Editing a nanobody against a Parcubacteria ribosomal subunit interface protein

Target, the ribosomal subunit interface protein from the Parcubacteria group (possibly one domain of it): MKIDIFAKNLELTNPIGVFIDNKIGGLAKLFRSDEIIKVKVEIARTTKHHRNGDVYHAEGNLNIDGKLVRAEADDSDIRIAITKVKDALQVEIKKFKEKKKDRARQSKE

Starting nanobody (numbered sequentially, not by an antibody scheme): QVQLQESGGGLVQAGGSLRLSCAVSGISVSLADMYWYRQAPGKQRELVAIIDSVGATSYADSAKGRFTISRDNTKNTVYLQMDNLKPEDTAVYYCNADLGRSNYWGQGTQVTVSS

Co-folded model of the target and the binder:
Amino acid sequence: MKIDIFAKNLELTNPIGVFIDNKIGGLAKLFRSDEIIKVKVEIARTTKHHRNGDVYHAEGNLNIDGKLVRAEADDSDIRIAITKVKDALQVEIKKFKEKKKDRARQSKE
Amino acid sequence: QVQLQESGGGLVQAGGSLRLSCAVSGISVSLADMYWYRQAPGKQRELVAIIDSVGATSYADSAKGRFTISRDNTKNTVYLQMDNLKPEDTAVYYCNADLGRSNYWGQGTQVTVSS
């Protein structure tokens, strides 16, 4: 699994980068070792002078068999936003794999 | 071999406090990102708090100002101090240890907040 991290309007610090690598990288266990999976992770601070403090945006995008799997979340804490994205991606990947398994069974004779 | 055991749940009146513990064996809590999640009946499991491997803490909006996550490396234990509890905090609380490719869950401890 390859993870591309993009940051907008915030500094991608080493601790945040490691957190993303660990958290999103854990999704690799849902795939076989011979599968080439690339995940694009974007993190952003949506305001510098927001009336209620900073709001952070996280999103993750990956392509599985030509289908885009995407999740996003906002939170006042960037690690919370990243974790929400990972949890949502995991749900969508598991749903996709169950649907694919059902179709493969139905397509045989 | 890795085990997480939650304790400290129970019945408490609104406005009260509880301290949850997550005793960990088989790994050092200092090597993991540690989480508290909760799940209320009929709802999806939701994230409550994080303490990462370097000790930085993060909280969901529902927990900020009321809950405190902490870690005791000598007891290999993670805590969730919950203050000013509300009926909406009623849930099963789970601890989670994330080492990247390895992820471990406890069985959960019930917290019930009565009005």
């Amino acid at each position: 699994m390859k993870i591309d991290i993009f940051a907008k309007n915030l500094e991608l610090t080493n601790p945040i980068g490691v957190f993303i690598d660990n958290k999103i990288g854990g999704l690799a266990k849902l795939f076989r070792s011979d599968e080439i999976i690339k995940v694009k992770v974007e993190i952003a601070r949506t305001t510098k002078h927001h009336r209620n403090g900073d709001v952070y945006h996280a999103e993750g995008n990956l392509n599985i068999d030509g289908k885009l799997v995407r999740a996003e979340a906002d939170d006042s804490d960037i690690r919370i936003a990243i974790t929400k994205v990972k949890d949502a991606l995991q749900v969508e990947i598991k749903k996709f794999k169950e649907k694919k398994k059902d179709r493969a069974r139905q397509s045989k004779e | 071999q890795v085990q997480l055991q939650e304790s400290g749940g129970g019945l408490v009146q609104a406005g009260g406090s509880l301290r949850l513990s997550c005793a960990v064996s088989g790994i050092s809590v200092s090597l993991a990102d540690m989480y508290w999640y909760r799940q209320a009946p009929g709802k999806q499991r939701e994230l409550v708090a994080i303490i990462d491997s370097v000790g930085a803490t993060s909280y969901a909006d529902s927990a900020k100002g009321r809950f405190t996550i902490s870690r005791d490396n000598t007891k290999n234990t993670v805590y969730l101090q919950m203050d000013n509890l509300k009926p909406e905090d009623t849930a099963v609380y789970y601890c989670n240890a994330d080492l990247g490719r390895s992820n471990y869950w406890g069985q959960g401890t019930q917290v019930t907040v009565s009005s």

All structures here are computed, and every effect comes from comparing predicted interfaces, not from measurement.

Step 1. Given Ile50Phe and Asp98Tyr, the binder is predicted to bind the target less readily. In the baseline, CDR2's Ile50 rests against target Phe19, Arg79 and Ile80, while CDR3's Asp98 forms a salt bridge with target Lys23. The variant has no reliable pose. Losing the charge pair or reshaping the packing could each be responsible.

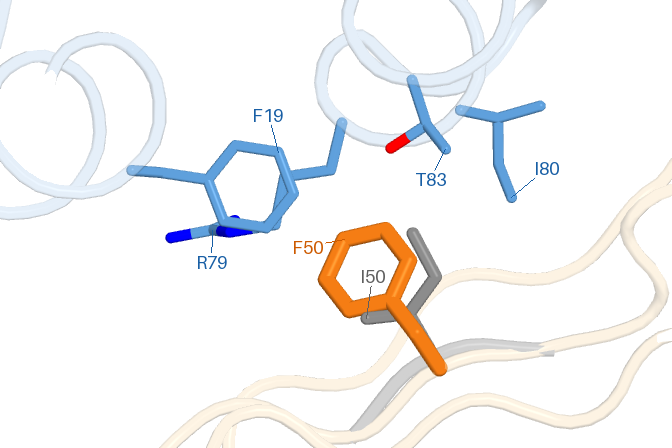
Ile50Phe, laid onto the earlier pose near target Phe19, Arg79, Ile80 and Thr83, with the old side chain gray, the new one orange and target residues blue. Each close-up shows one of several predicted models, with close polar atoms joined by dashes; the text follows the consensus of the predictions, so the two can differ.

Step 2. With Thr57Ala and Gly100Thr in place, modelled binding is weaker than the baseline's. Thr57 in CDR2 only grazes target Asp77, and Gly100 in CDR3 only grazes target Asn22 and Gly26, yet the variant cannot be placed with confidence. Those slight contacts explain little, though replacing a glycine may restrict the shapes a loop can take.

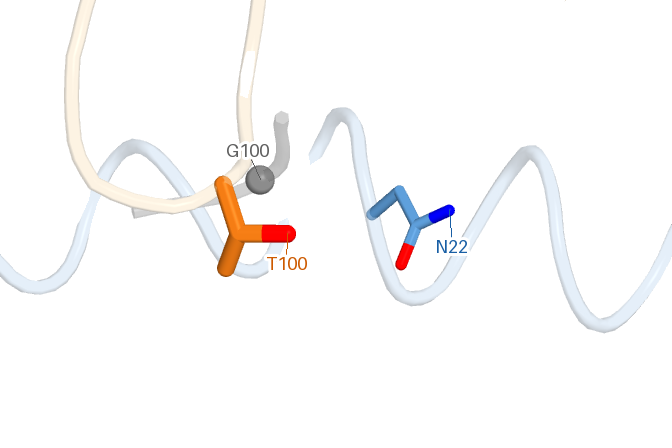
Gly100Thr beside target Asn22.

Step 3. Ile50Val and Arg101Tyr modify the binder, and its predicted affinity falls. Valine takes a carbon from the side chain that packs against target Phe19, Arg79 and Ile80. Tyrosine replaces a CDR3 arginine that brushes target Ala28 and Lys29. Thinner packing is a plausible cause, but with two edits and an uncertain pose it remains a guess.

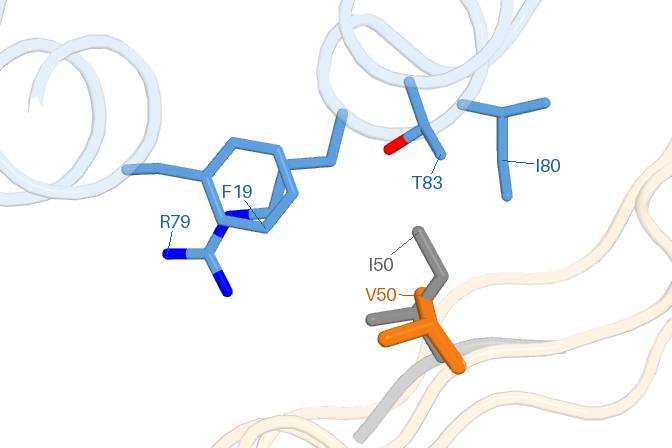
Ile50Val with target Phe19, Arg79, Ile80 and Thr83.

Step 4. Should Ser58Asn and Asp98Leu be adopted, the target is expected to be held more weakly. Ser58 in CDR2 hydrogen bonds to target Asp77 and lies against target Ile80, a spot that may not suit a longer amide. Leucine, meanwhile, cannot keep Asp98's salt bridge to target Lys23. No dependable pose emerges to separate the two effects.

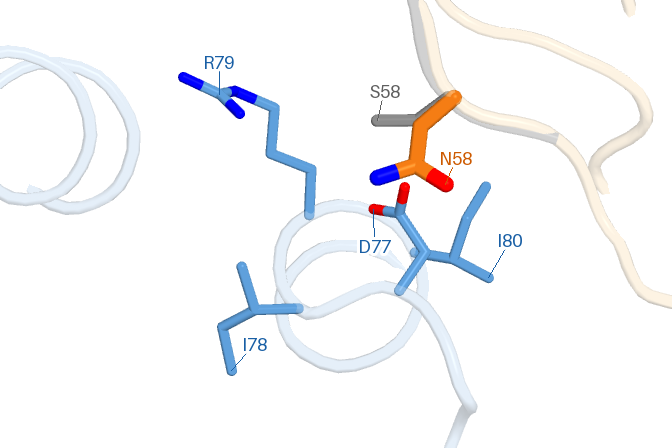
Ser58Asn, laid onto the earlier pose, near target Asp77, Ile78, Arg79 and Ile80.

Step 5. Versus the baseline, the Asp52Arg variant is predicted to be the weaker binder. Asp52 in CDR2 pairs with target Arg79, and this edit alone leaves the docking uncertain. The likely problem is a long, positive side chain facing another positive charge.

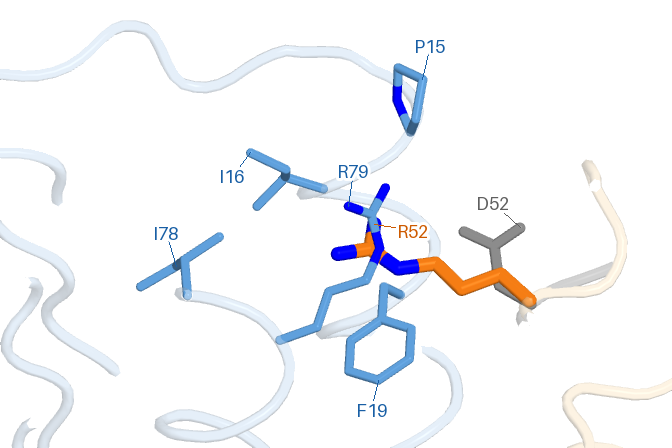
Asp52Arg, laid onto the earlier pose, near target Pro15, Ile16, Phe19, Ile78 and Arg79.

Step 6. The Ile50Tyr and Asn103Glu variant is computed to bind about as tightly as the baseline. It sits differently on the target, however. Ile50's packing on target Phe19, Arg79 and Ile80 is gone, as is the light touch of CDR3's Asn103 on target Lys29, and neither new residue makes a consistent contact. The tie therefore says little about tyrosine at the original site, and the starting design remains the baseline.

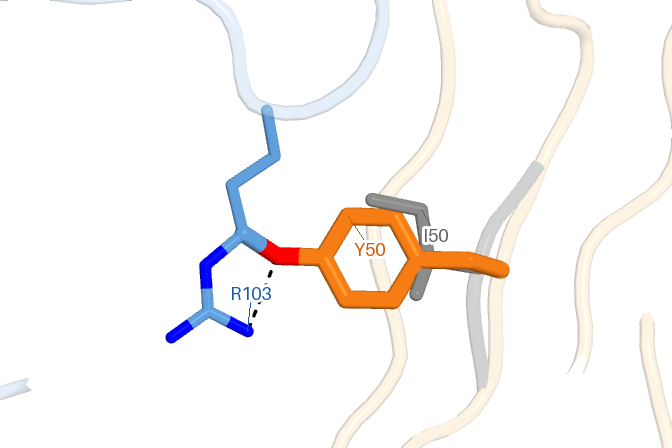
Ile50Tyr near the target's Arg103, with the old binder laid onto the new pose.

Step 7. Carrying Asp33Asn and Ala56Glu, the binder engages the target less readily in the prediction. Asp33 in CDR1 leans on target Phe19, and Ala56 in CDR2 just reaches target Arg79. A glutamate near that arginine looks attractive on paper, but the variant finds no convincing pose, and the old contacts do not say why.

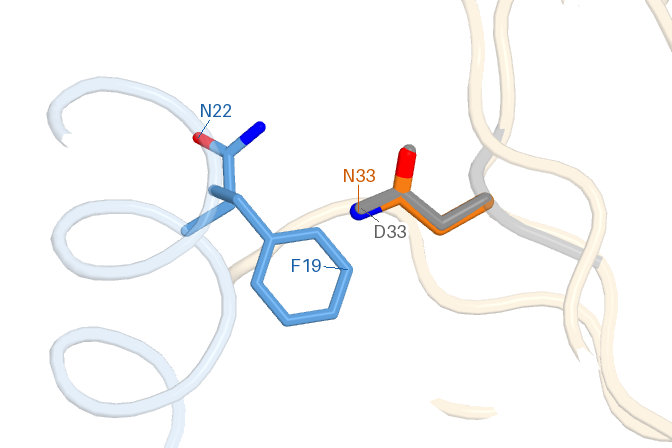
Asp33Asn, laid onto the earlier pose, with target Phe19 and Asn22.

Step 8. With Asp33Ile and Asp52Trp, predicted binding is weaker than for the baseline. Two acids, one against target Phe19 and one paired with target Arg79, become hydrophobic, and the placement becomes unreliable. The large indole may not fit, or position 33 may need its aspartate.

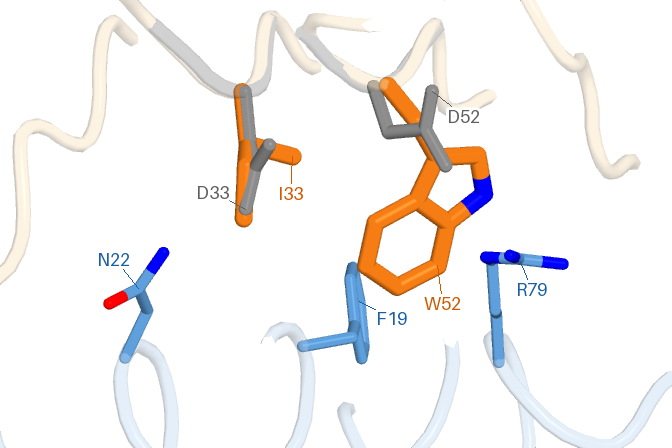
Asp52Trp and Asp33Ile, laid onto the earlier pose, near target Phe19, Asn22 and Arg79.

Step 9. Thr57Ala is made alone, and computed affinity holds steady. Alanine skims target Asp77 just as threonine does. Elsewhere, binder Asp52 gains packing on target Phe19, while binder Tyr37 loses its packing on target Asp87. The baseline stays, but this suggests that the drop in step 2 comes from Gly100Thr or from the combination.

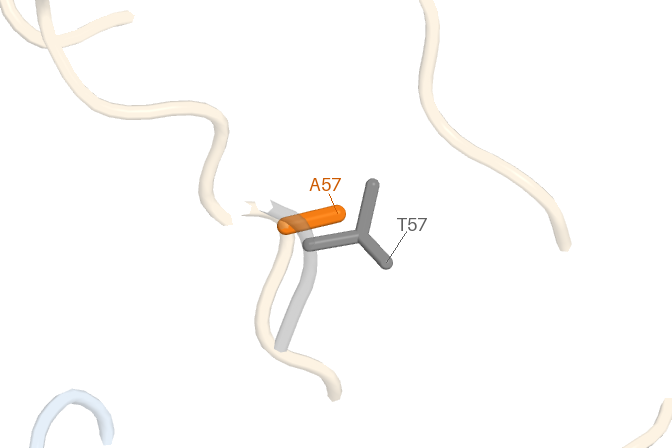
Thr57Ala, with no target residue close enough to draw.

Step 10. Adopt Asp52Leu and Thr57Arg, and the target is predicted to be held more tightly. Leu52 gives up the salt bridge and instead packs against both target Phe19 and Arg79, while binder Ile50 loses its contact with Phe19. An aromatic ring and an arginine's aliphatic stem make a reasonable home for leucine. Arg57 has no lasting target contact, so the geometry points to Leu52, although the two edits are not separated. Both enter the baseline.

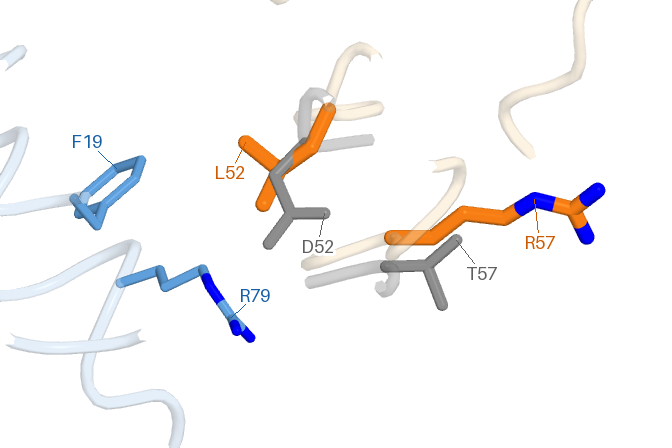
Asp52Leu and Thr57Arg with target Phe19 and Arg79.

Step 11. Against this new baseline, the Leu52Gln variant is probably the weaker binder in the model. Glutamine is similar in size but puts a polar amide where leucine meets target Phe19 and Arg79, and the pose is no longer trustworthy. This single edit supports the idea that nonpolar packing matters here.

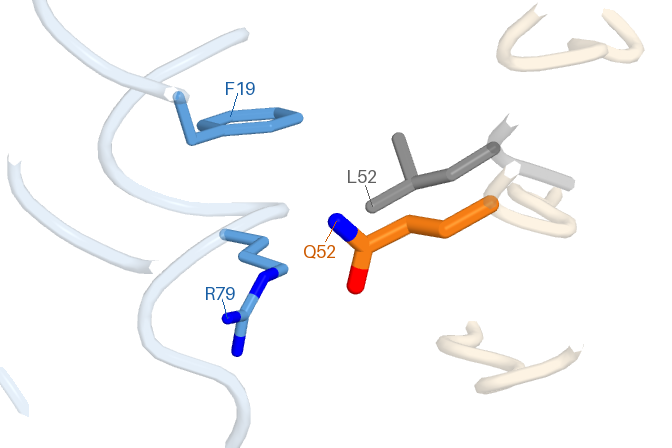
Leu52Gln with target Phe19 and Arg79.

Step 12. The Leu52Ile and Ser58Pro variant is expected to bind less tightly than the baseline. Isoleucine branches closer to the backbone and may meet target Phe19 and Arg79 less well. Proline removes the hydroxyl available to target Asp77 and constrains the backbone beside target Ile80. With no settled pose, either could be the cause.

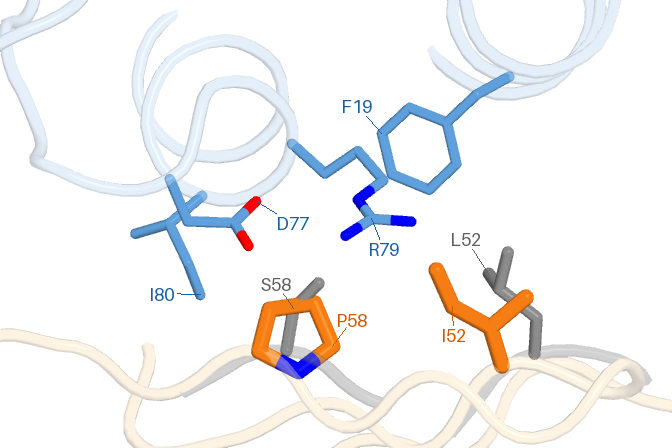
Ser58Pro and Leu52Ile near target Phe19, Asp77, Arg79 and Ile80.

Step 13. Bearing Ile50Asp and Gly100Leu, the binder is predicted to bind far less readily. Aspartate brings a charge to a position that packs on target Arg79 and Ile80, and leucine adds bulk where glycine barely reaches target Gly26. The variant does not dock convincingly. Burying an acid and crowding the loop are both plausible costs.

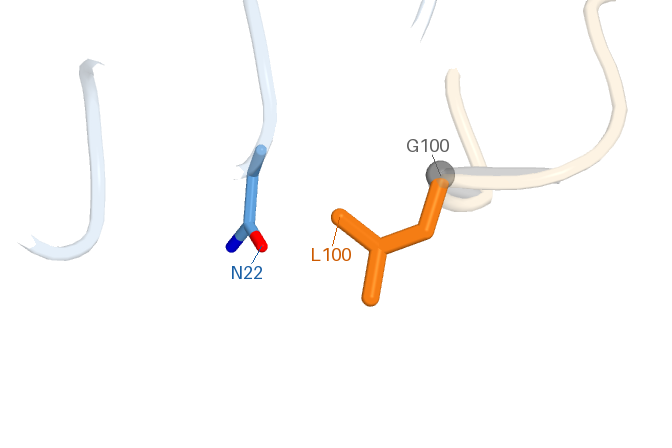
Gly100Leu, laid onto the earlier pose, beside target Asn22.

Step 14. With Arg101Gln in place, modelled binding is stronger than the baseline's. Arg101 has no persistent target contact by now, whereas glutamine lightly touches target Lys29. So small a contact may not be the whole explanation, and removing a positive charge near that lysine probably helps. The edit is carried forward.

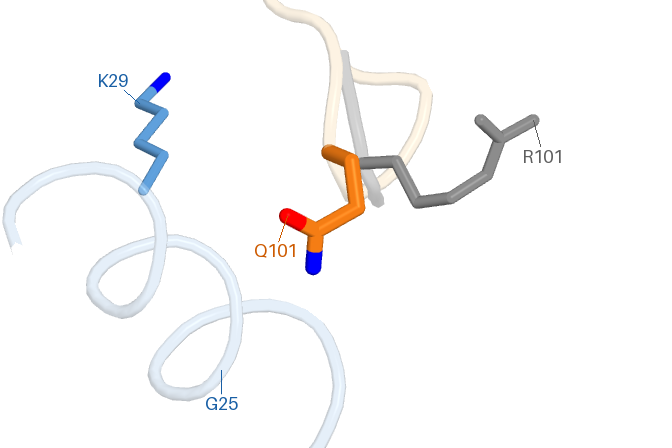
Arg101Gln near target Gly25 and Lys29.

Step 15. Ser58Thr and Tyr59Gln alter CDR2, and predicted affinity falls sharply. Threonine keeps a hydroxyl but adds a methyl where serine fits against target Asp77 and Ile80. Glutamine replaces a tyrosine that only skirts target Asp75, Asp77 and Ile80. The pose is lost. Every replacement of Ser58 has accompanied a drop, which hints at a tight fit, but each comes with a second edit.

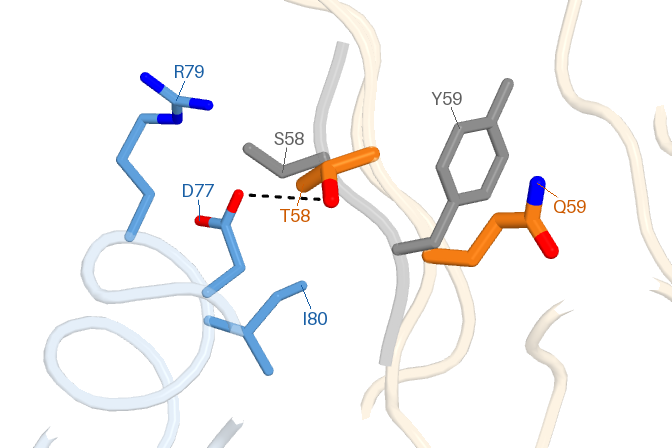
Ser58Thr and Tyr59Gln with target Asp77, Arg79 and Ile80.

Step 16. Should Tyr59Ile and Ser102Asp be adopted, the target is expected to be held much more tightly. Ile59 keeps tyrosine's faint contacts with target Asp75, Asp77 and Ile80. In CDR3, Asp102 now brushes target Lys29, where serine has no steady contact. Framework Asp61 also gains packing and a backbone hydrogen bond with target Asp75, plus a hydrogen bond to the backbone of target Ser76. Isoleucine may let this stretch settle closer, and the acid may complement the lysine, but neither can be credited alone. Both join the baseline.

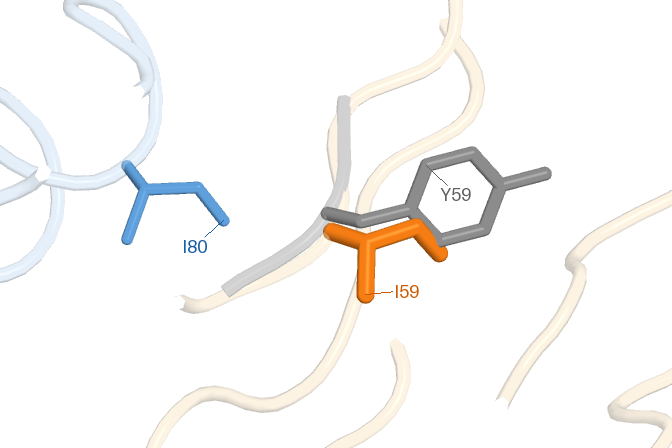
Tyr59Ile beside target Ile80.

Step 17. Versus the baseline, the Asn103Gln variant is predicted to be an equally good binder. A glancing contact with target Lys29 is exchanged for glancing contacts with target Lys23 and Lys86, as one might expect at the edge of an interface. The edit is not kept.

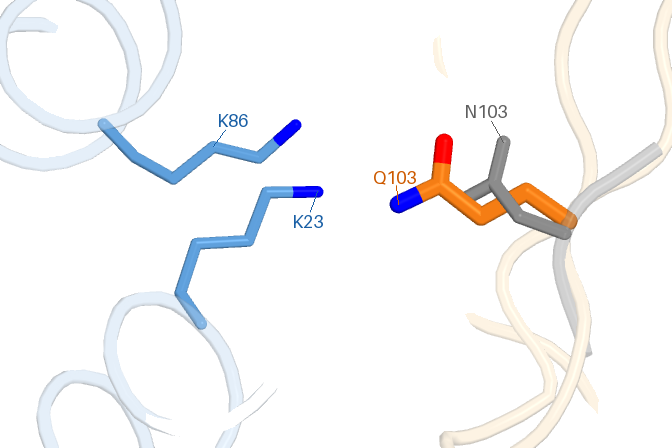
Asn103Gln near target Lys23 and Lys86.

The best design is the one from step 16, carrying Asp52Leu, Thr57Arg, Tyr59Ile, Arg101Gln and Ser102Asp. It has a confidently modelled interface and far better predicted binding than the start.

Final sequence: QVQLQESGGGLVQAGGSLRLSCAVSGISVSLADMYWYRQAPGKQRELVAIILSVGARSIADSAKGRFTISRDNTKNTVYLQMDNLKPEDTAVYYCNADLGQDNYWGQGTQVTVSS

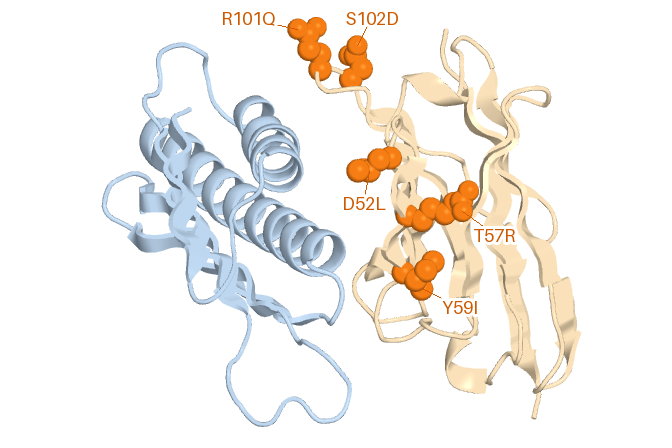
The final complex, with the target pale blue, the binder pale orange and the side chains that differ from the start as orange spheres.

What the predictions favor against this target is aliphatic packing on its helical Phe19, Arg79 and Ile80, supplied by binder Leu52 and Ile50. At position 52, leucine is preferred to glutamine, and the original salt bridge is dispensable. Around that patch, the favored design keeps small, polar Ser58 at target Asp77 and acidic Asp98 at target Lys23. It also relies on binder residues that are never edited: Tyr35 hydrogen bonds to target Lys23, Tyr37 to target Asp87, and Asp61 and Lys64 to target Ser76, while Leu47 and Ala60 pack on target Ile80.

Near target Lys29, the predictions favor a neutral or acidic CDR3. They support Gln101, which ends up making a backbone hydrogen bond to that lysine, and Asp102 in company with Ile59. They argue against a positive charge at binder position 52 and, more tentatively because the edits are paired, against replacing Asp33, Ile50, Ser58, Asp98 or Gly100.